# A nanobody on the helical face of a VOC family protein

The surface covered by this nanobody was formed mainly by two helical stretches and their adjoining loops, on a VOC family protein from Actinomycetota. Nothing was measured in the lab: the structures were computed, and each effect was called from those predictions.

Target sequence: MELRIVRHTTRFDAACRFYGDVLGWPVTREWPAGDGQGRGRIFGYGDTARVELIEHTRQAEVSGLFLSVEHPDVATLHDTFAAAGVPILRGLADQPWGHRNLAVHDPTGLEVVFFQPL

Starting nanobody: QVQLVETGGGLVQAGGSLRLSCAASGNISGIISMGWFRQAPGKQRELVAAIVDDDTTRYADSVKGRFTISRDNTKGSVYLQMNSLKPEDTAVYYCAALVSSKAFLSKLYWGRGTQVTVSS

Structure prediction before any mutation:
């Protein structure tokens, strides 16, 4: 069983580089453009969570919504984003609810918060 | 496995220049970016400069206009030209390489570091 977050984007290659190369998430499915539809790619996080990117000619803004993603080593992820040229939206912080976290925007403008339970 | 070896550190007077080199070896086919970090005594490690696989570069604000990152076309070597050096640039400089593993998480590899000391 899967839960998919689906994002239409004008920044398909950059977004695929973020999830696939920078984060290292495996591709679970992909398809070429055809029949008036843009190309697509699905990245897996664990057994059931998926981020699905679909290339589109326009990209809506997103507000009031972000991804919250567990990561085993948020401090190393901070340096990973720095080395990959991904701007940090909010830097490393140890939160009062017991998480270390940071935030970035993905290339589609979606906020992604990475957290590590302490 | 990726190994990174830094060279070119040393002692230099303020206003001087140094060129750092980093050579990657081992399984380098998955390198998607390389860069330089530095750590001064009692401070956290910070990005100095990075170059990604599309040749996009990024610099810390404190080094913009003074430092230049470059690489050869093999993705296995990266260089940092450091001009107009200041005593606050004194740190251990680490080469880093980001490797896409295709498994689940990317990996960030580090060199041993090279000391840069800028005397006033």
């Amino acid at each position: 069983m899967e839960l998919r977050i689906v994002r239409h984007t004008t920044r398909f290659d950059a977004a695929c580089r973020f999830y696939g190369d920078v984060l290292g998430w495996p591709v679970t499915r992909e398809w070429p453009a055809g029949d008036g539809q843009g190309r697509g790619r699905i990245f897996g996080y664990g057994d059931t969570a998926r981020v699905e990117l679909i290339e589109h000619t326009r990209q809506a803004e997103v507000s009031g919504l972000f991804l919250s993603v567990e990561h085993p080593d948020v401090a190393t992820l901070h340096d990973t984003f720095a080395a990959a040229g991904v701007p940090i939206l909010r830097g490393l912080a140890d939160q009062p609810w017991g998480h270390r976290n940071l935030a970035v925007h993905d290339p589609t403008g979606l906020e992604v918060v990475f957290f590590q339970p302490l | 496995q990726v190994q990174l070896v830094e060279t070119g550190g040393g002692l230099v007077q303020a206003g001087g220049s140094l060129r750092l080199s980093c050579a990657a070896s081992g399984n380098i086919s998955g390198i998607i970016s390389m860069g330089w970090f530095r750590q001064a005594p009692g401070k956290q490690r910070e990005l100095v400069a990075a170059i990604v696989d599309d040749d996009t570069t990024r610099y810390a604000d404190s080094v913009k206009g003074r430092f230049t990152i470059s690489r050869d076309n093999t993705k296995g070597s990266v260089y940092l030209q450091m001009n107009s050096l200041k005593p606050e640039d004194t740190a251990v400089y680490y080469c880093a390489a980001l490797v896409s593993s295709k498994a689940f998480l990317s990996k960030l590899y580090w060199g041993r570091g090279t000391q840069v000391t800028v005397s006033s």

Numbering runs sequentially along each chain, not by an antibody scheme. One stretch of the target carried R17, D21, V22 and L23, followed by a loop through G24 and P26. The other ran from T76 to A84, with an exposed acid, D79, and a low patch of alanines, A82 to A84. The nanobody met this surface with all three CDRs and part of its framework. Each variant was compared with the template, the best design up to that point, and all substitutions were in the binder.

## R58N + F104K

R58N + F104K gave a predicted gain and became the template. In CDR2, R58 had hydrogen-bonded to the backbone of target G85; the shorter N58 bonded to the backbone of target A82 instead, while still resting against G85. In CDR3, F104 had lain against target Y45 and made a backbone hydrogen bond with W25, whereas K104 only grazed G24. Those aromatic contacts were evidently dispensable, though neither substitution could be credited alone.

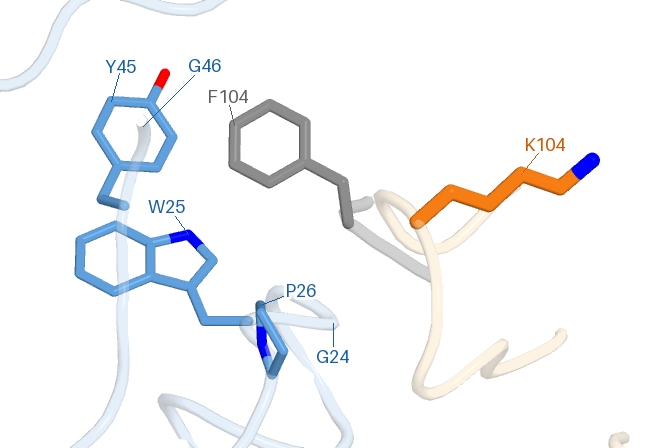
F104K near target G24, W25, P26 and Y45, with the old side chain in gray, the new one in orange and target residues in blue. Only one of the repeated predictions is pictured each time, with dashes for its possible hydrogen bonds; only those that persist from model to model count as bonds in the text.

## A103N

A103N was predicted to boost binding and was carried forward. The CDR3 alanine had made no lasting contact, but asparagine reached target P26. Binder L105 also moved off target P72 and onto L23 and L77, and binder D54 formed a salt bridge with target R17. Support from the proline may have helped seat the loop, with its leucine against nonpolar partners.

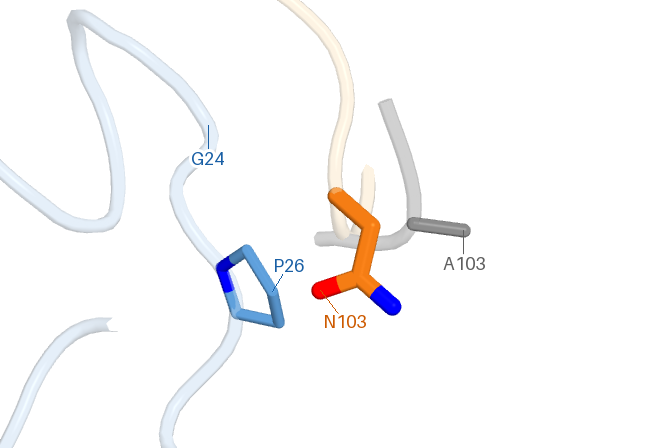
A103N beside target G24 and P26.

## N103G

N103G scored below the template. Glycine only brushed target G24 and P26, and binder L105 lost its packing on target L23 and L77. With no side chain to lean on the proline, the more flexible loop probably sat less securely.

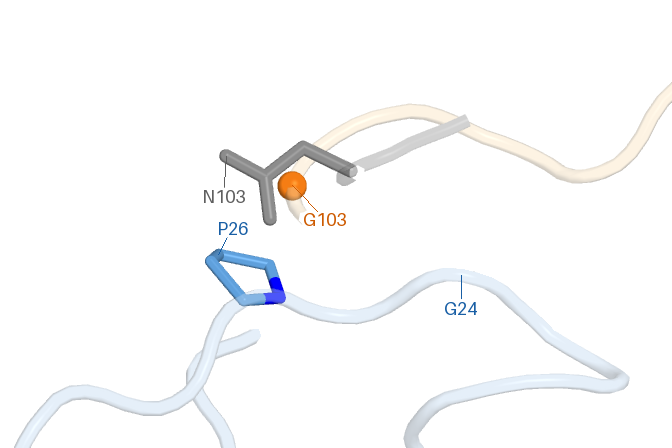
N103G with target G24 and P26.

## I32R + L105M + L108V

A predicted loss followed I32R + L105M + L108V. In CDR1, I32 had rested on target D21, and arginine found no stable partner despite that nearby acid. M105 kept target L23 but exchanged L77 for H71, while the shorter V108 hardly reached target D79. Packing thinned at several places, so the blame could not be assigned to one.

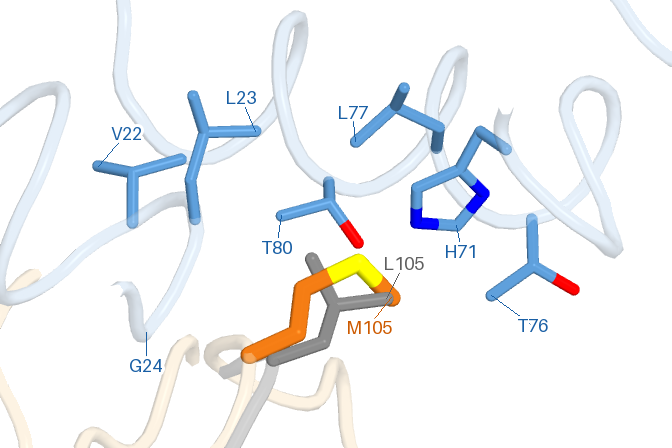
L105M among target L23, H71, L77 and T80.

## N103T

N103T was predicted to diminish binding. Threonine did not hold the contact with target P26, and binder L105 again came away from target L23 and L77. Although close to asparagine in size, threonine branches near the backbone and may have lacked the reach.

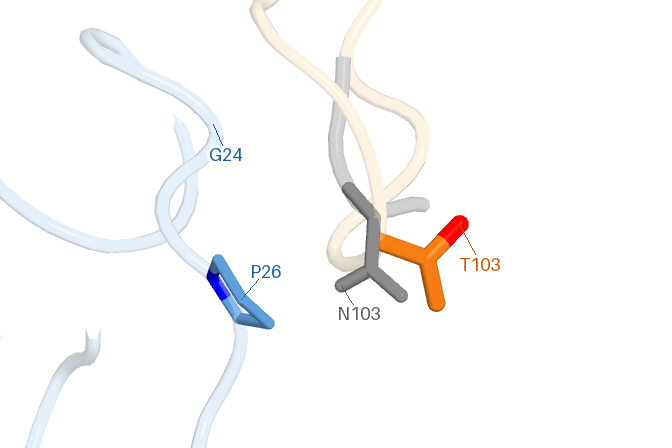
N103T next to target G24 and P26.

## D54Y + L98I

D54Y + L98I scored far below the template. Tyrosine gave up the CDR2 salt bridge with target R17 and made no steady contact in return. In CDR3, I98 kept the leucine's partners, target T80 and A84, and added A83, but binder L105 lost target L23 and L77. Either the missing charge or the altered branching at 98 could have been responsible.

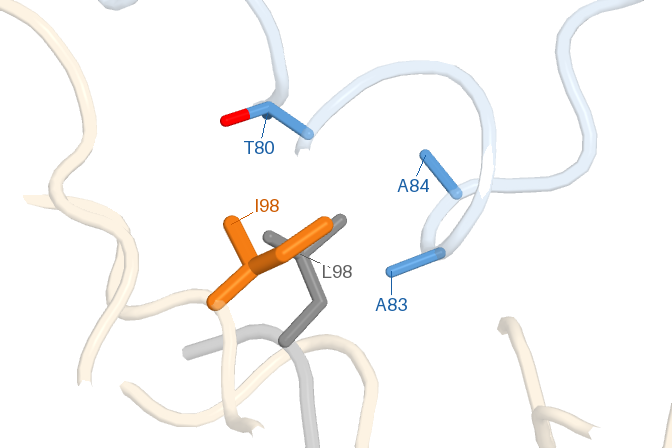
L98I against target T80, A83 and A84.

## S33F + D54R + K104W

With S33F + D54R + K104W, the predicted loss was large and the pose shifted. S33 in CDR1 had hydrogen-bonded to the backbone of target A83; phenylalanine replaced that bond with packing on A83 and A84. R54 put a positive charge where aspartate had paired with target R17, and found no partner. W104 reached target P26, but the added packing did not rescue the combination.

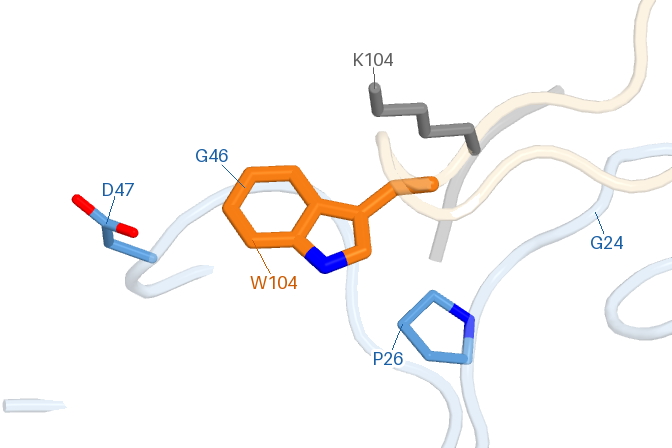
K104W near target G24, P26, G46 and D47, with the old binder laid onto the new pose.

## I32L + V52S + S106A

I32L + V52S + S106A was predicted to be advantageous and became the template. L32 kept target D21, added V22 and made a backbone hydrogen bond to R17. S52 largely withdrew from target A84, where valine had packed. A106 lost the serine's bond to the backbone of target D21 but retained both packing and a backbone hydrogen bond with V22.

Alongside, binder L105 gained a backbone bond with target L23 and packing on T80, while the salt bridge from binder D54 disappeared. A closer fit along the target's V22 and L23 seemed to outweigh the losses, though the substitutions were not tested separately.

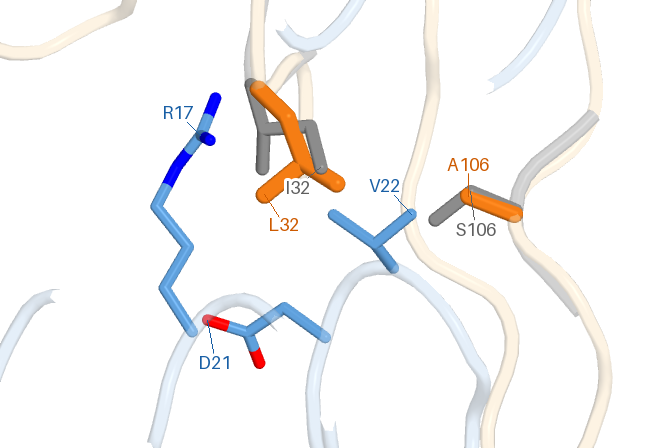
S106A and I32L around target R17, D21 and V22.

## S33R

S33R was predicted to be severely damaging. Arginine still hydrogen-bonded to the backbone of target A83 and even packed on A84, but framework F37 of the binder lost target D79, A82 and A83. The long side chain probably propped the framework away from the helix, so keeping the bond was not enough.

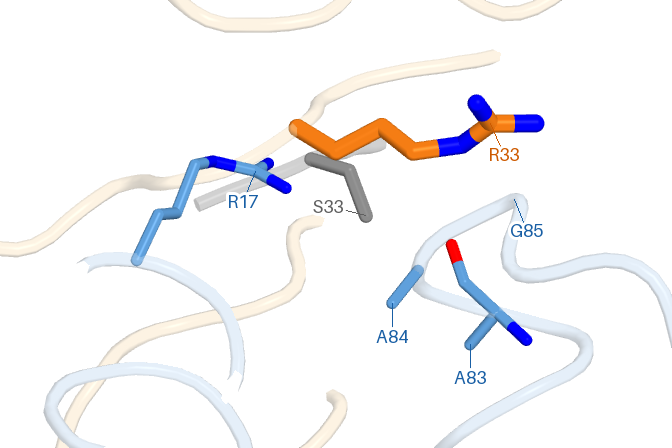
S33R with target R17, A83, A84 and G85.

## S33G + A106I

S33G + A106I brought a large predicted loss, and no reliable pose emerged. Glycine removed the serine hydroxyl beside target A83, and isoleucine added branched bulk where the binder's backbone had approached target V22. Both were plausible causes, but there were no trustworthy contacts to decide between them.

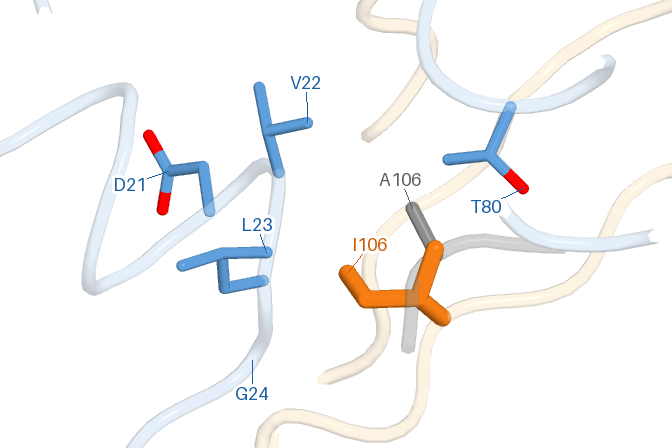
A106I near target D21, V22, L23 and T80.

## L98Y

L98Y on its own scored far below the template. Leucine had fitted against target T80, A83 and A84, whereas the tyrosine variant could not be placed with confidence. A long, rigid ring with a polar tip was probably a poor match for this close-packed spot on the helix.

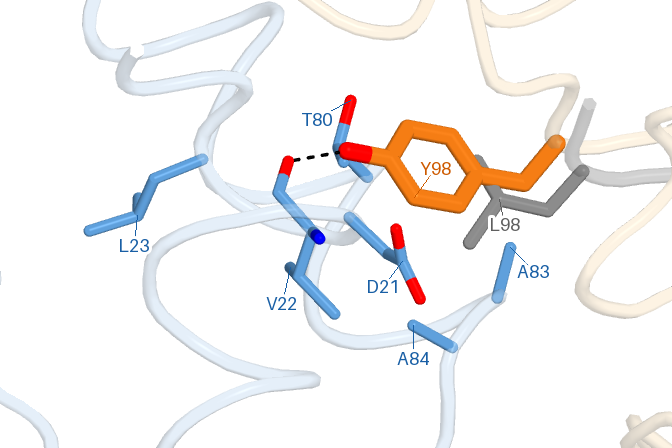
L98Y by target V22, T80, A83 and A84.

## L32F

The single substitution L32F gave a predicted loss. Phenylalanine kept target V22 but lost D21 and the backbone bond to R17. Binder L105 also gave up its backbone bond with target L23 and its packing on T80, suggesting that the ring disturbed the seating of CDR3 as well as CDR1.

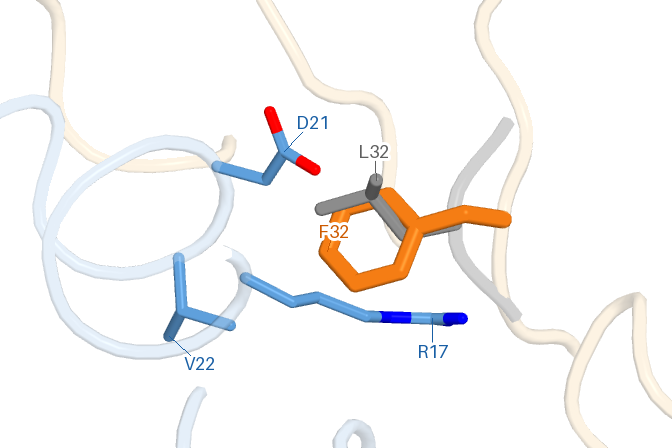
L32F alongside target R17, D21 and V22.

## S33K + S101E + L105Y

S33K + S101E + L105Y was predicted to diminish binding sharply. Y105 looked well accommodated, keeping target L23 and L77, adding H71 and F114, and hydrogen-bonding to W25. E101, like the serine, only skimmed target G24. K33, however, bonded to the backbone of target A84 in place of A83, and binder L32 and F37 both lost contacts. The resemblance to S33R made lysine a suspect, and left the tyrosine's own effect unknown.

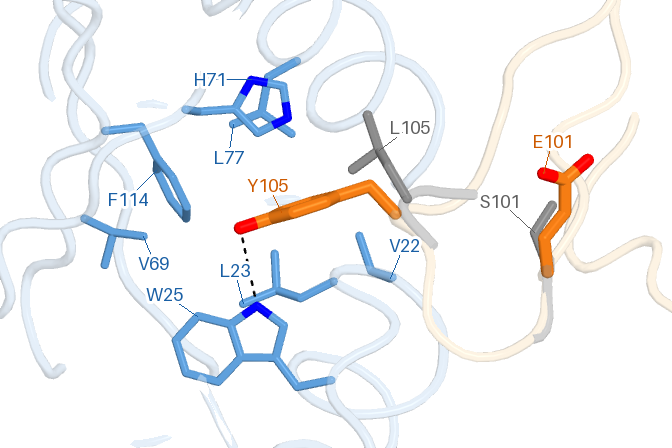
L105Y and S101E, with target L23, W25, H71, L77 and F114.

## S100T + A106D

S100T + A106D scored well below the template, a large drop. T100 gained a hydrogen bond to target D21, but D106 lost the alanine's hold on target V22, and binder L105 lost its backbone bond with target L23. A carboxylate would be costly to bury against valine, especially near the acidic D21, which made aspartate the likelier cause.

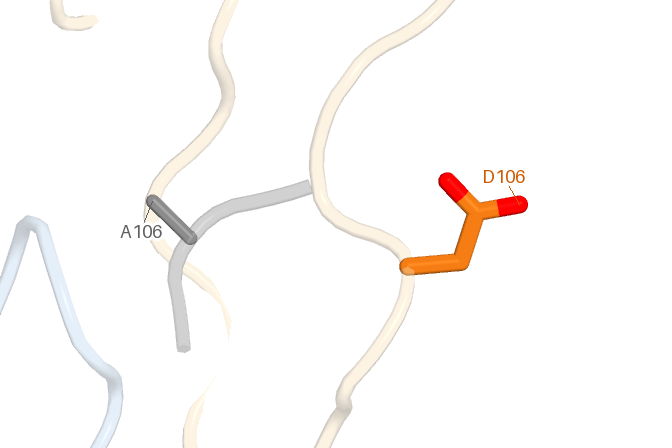
A106D, with the old binder laid onto the new pose and no target residue close enough to be drawn.

## S33F

Tested alone, S33F produced a large predicted loss. As before, the ring packed on target A83 and A84 at the expense of the hydrogen bond to A83, and binder L105 lost target T80. This substitution could thus have accounted for much of the earlier loss in combination. The position appeared to need a small polar group more than extra nonpolar surface.

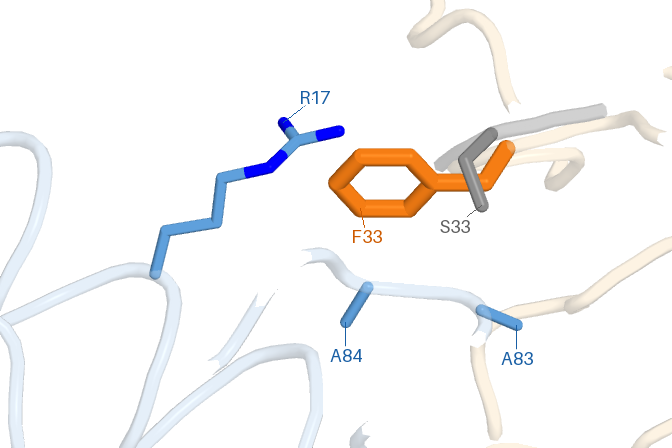
S33F beside target R17, A83 and A84.

## L32I + L105R + L108G

L32I + L105R + L108G was predicted to be highly damaging, leaving no dependable pose. Position 32 reverted to its starting residue, arginine replaced the leucine that had lain against target L23, L77 and T80, and glycine removed the side chain covering target D79 and T80. Losing both CDR3 leucines probably stripped away much of the nonpolar contact.

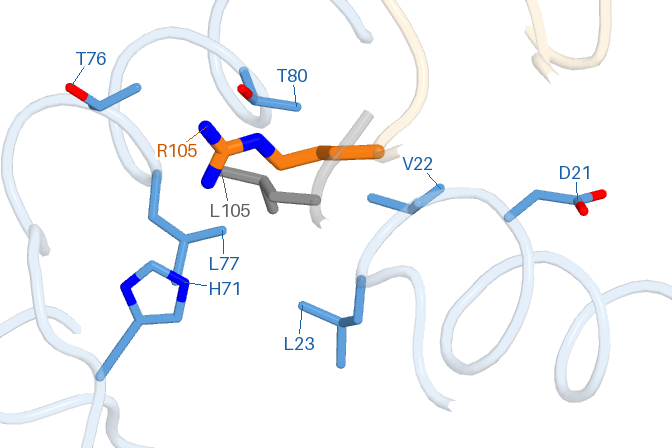
L105R among target V22, L23, L77 and T80.

## D53Y + L98F + S101L

D53Y + L98F + S101L fell far below the template in score, and its placement was uncertain. Tyrosine removed the charge with which binder D53 had paired with target R17, and L101 enlarged a residue that had scarcely met target G24. F98 put a ring at the leucine's site against target T80, A83 and A84, echoing L98Y, although its share could not be isolated.

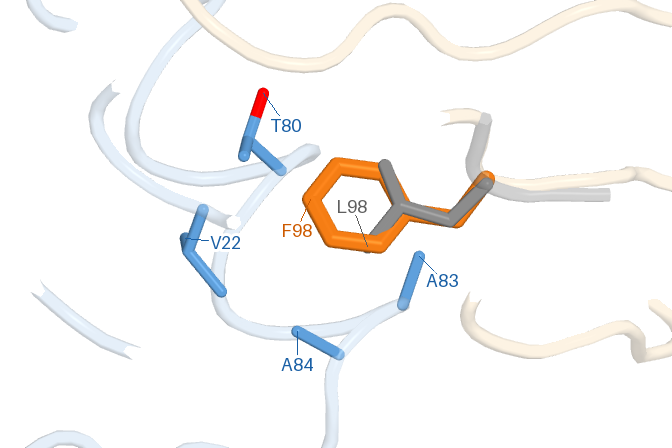
L98F near target V22, T80, A83 and A84.

## N103Y

N103Y was predicted to be tolerated, scoring about level with the template, which was retained. Tyrosine rested on target P26 as asparagine had, and the other contacts held. Since alanine, glycine and threonine all fell short of the proline, reach seemed to matter more here than a particular functional group.

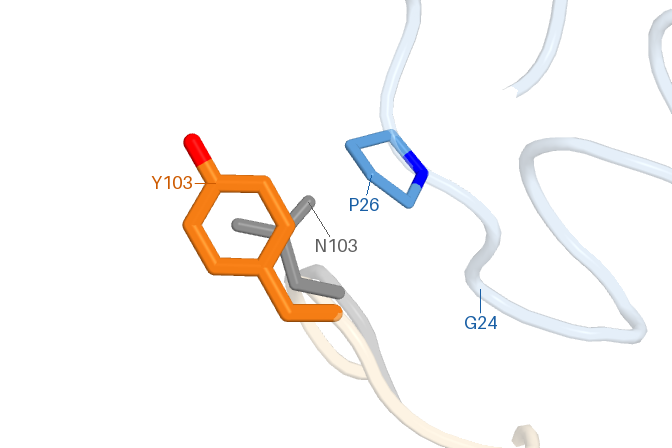
N103Y with target G24 and P26.

## L105R + L108Y

For L105R + L108Y the predicted loss was large, with no convincing pose. Arginine again brought a charge to the site by target L23 and L77, this time with a bulky ring replacing the leucine over target D79 and T80. The shared L105R was a reasonable suspect in both variants, but position 108 had changed each time too.

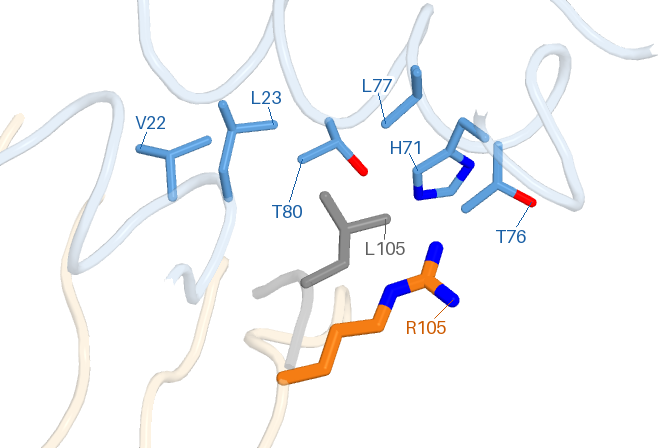
L105R near target L23, H71, L77 and T80, with the variant laid onto the earlier design's pose.

## What this target wants from a binder

The best design overall combined I32L + V52S + R58N + A103N + F104K + S106A. It scored far above the starting nanobody, and its interface was predicted with confidence.

Final nanobody: QVQLVETGGGLVQAGGSLRLSCAASGNISGILSMGWFRQAPGKQRELVAAISDDDTTNYADSVKGRFTISRDNTKGSVYLQMNSLKPEDTAVYYCAALVSSKNKLAKLYWGRGTQVTVSS

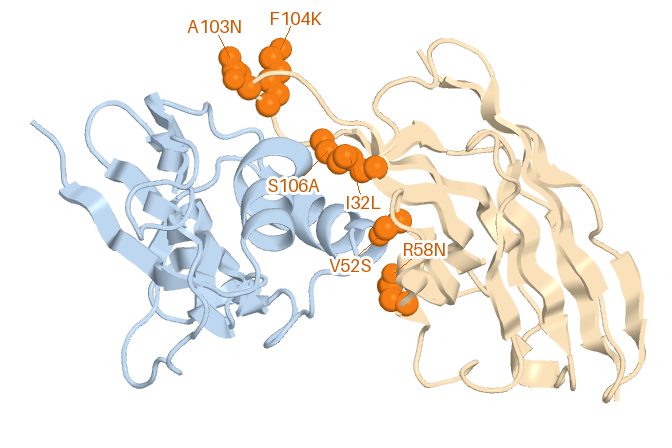
The whole final complex, with the target in pale blue, the binder in pale orange and side chains that differ from the start as orange spheres.

On the target's alanine-rich helix, the predictions favored a close, low-profile fit. Binder S33 and N58 supplied short polar side chains to the backbone of target A83 and A82, while L98 packed on target T80, A83 and A84. Binder F37, L47, A50 and L108 completed the cover. Salt bridges from binder R45 to target D79 and from binder D53 to target R17 accompanied this packing, though neither was tested in isolation.

Along the other stretch, the predictions favored leucine at binder position 32 against target D21 and V22, and a small uncharged residue at 106 for backbone pairing with V22. Leucine at 105 spanned the two helices through target L23, L77 and T80. Position 103 did best with a side chain able to reach target P26, either asparagine or tyrosine.

The clearest things to avoid were bulk at binder position 33, aromatic rings at 32 and 98, and short side chains at 103. Charge at 105, charge or bulk at 106, and replacement of L108 also looked unfavorable, but only in combinations. Across the run, extra local contacts were no guarantee of a predicted gain, particularly when the neighboring framework or CDR3 lost its seat.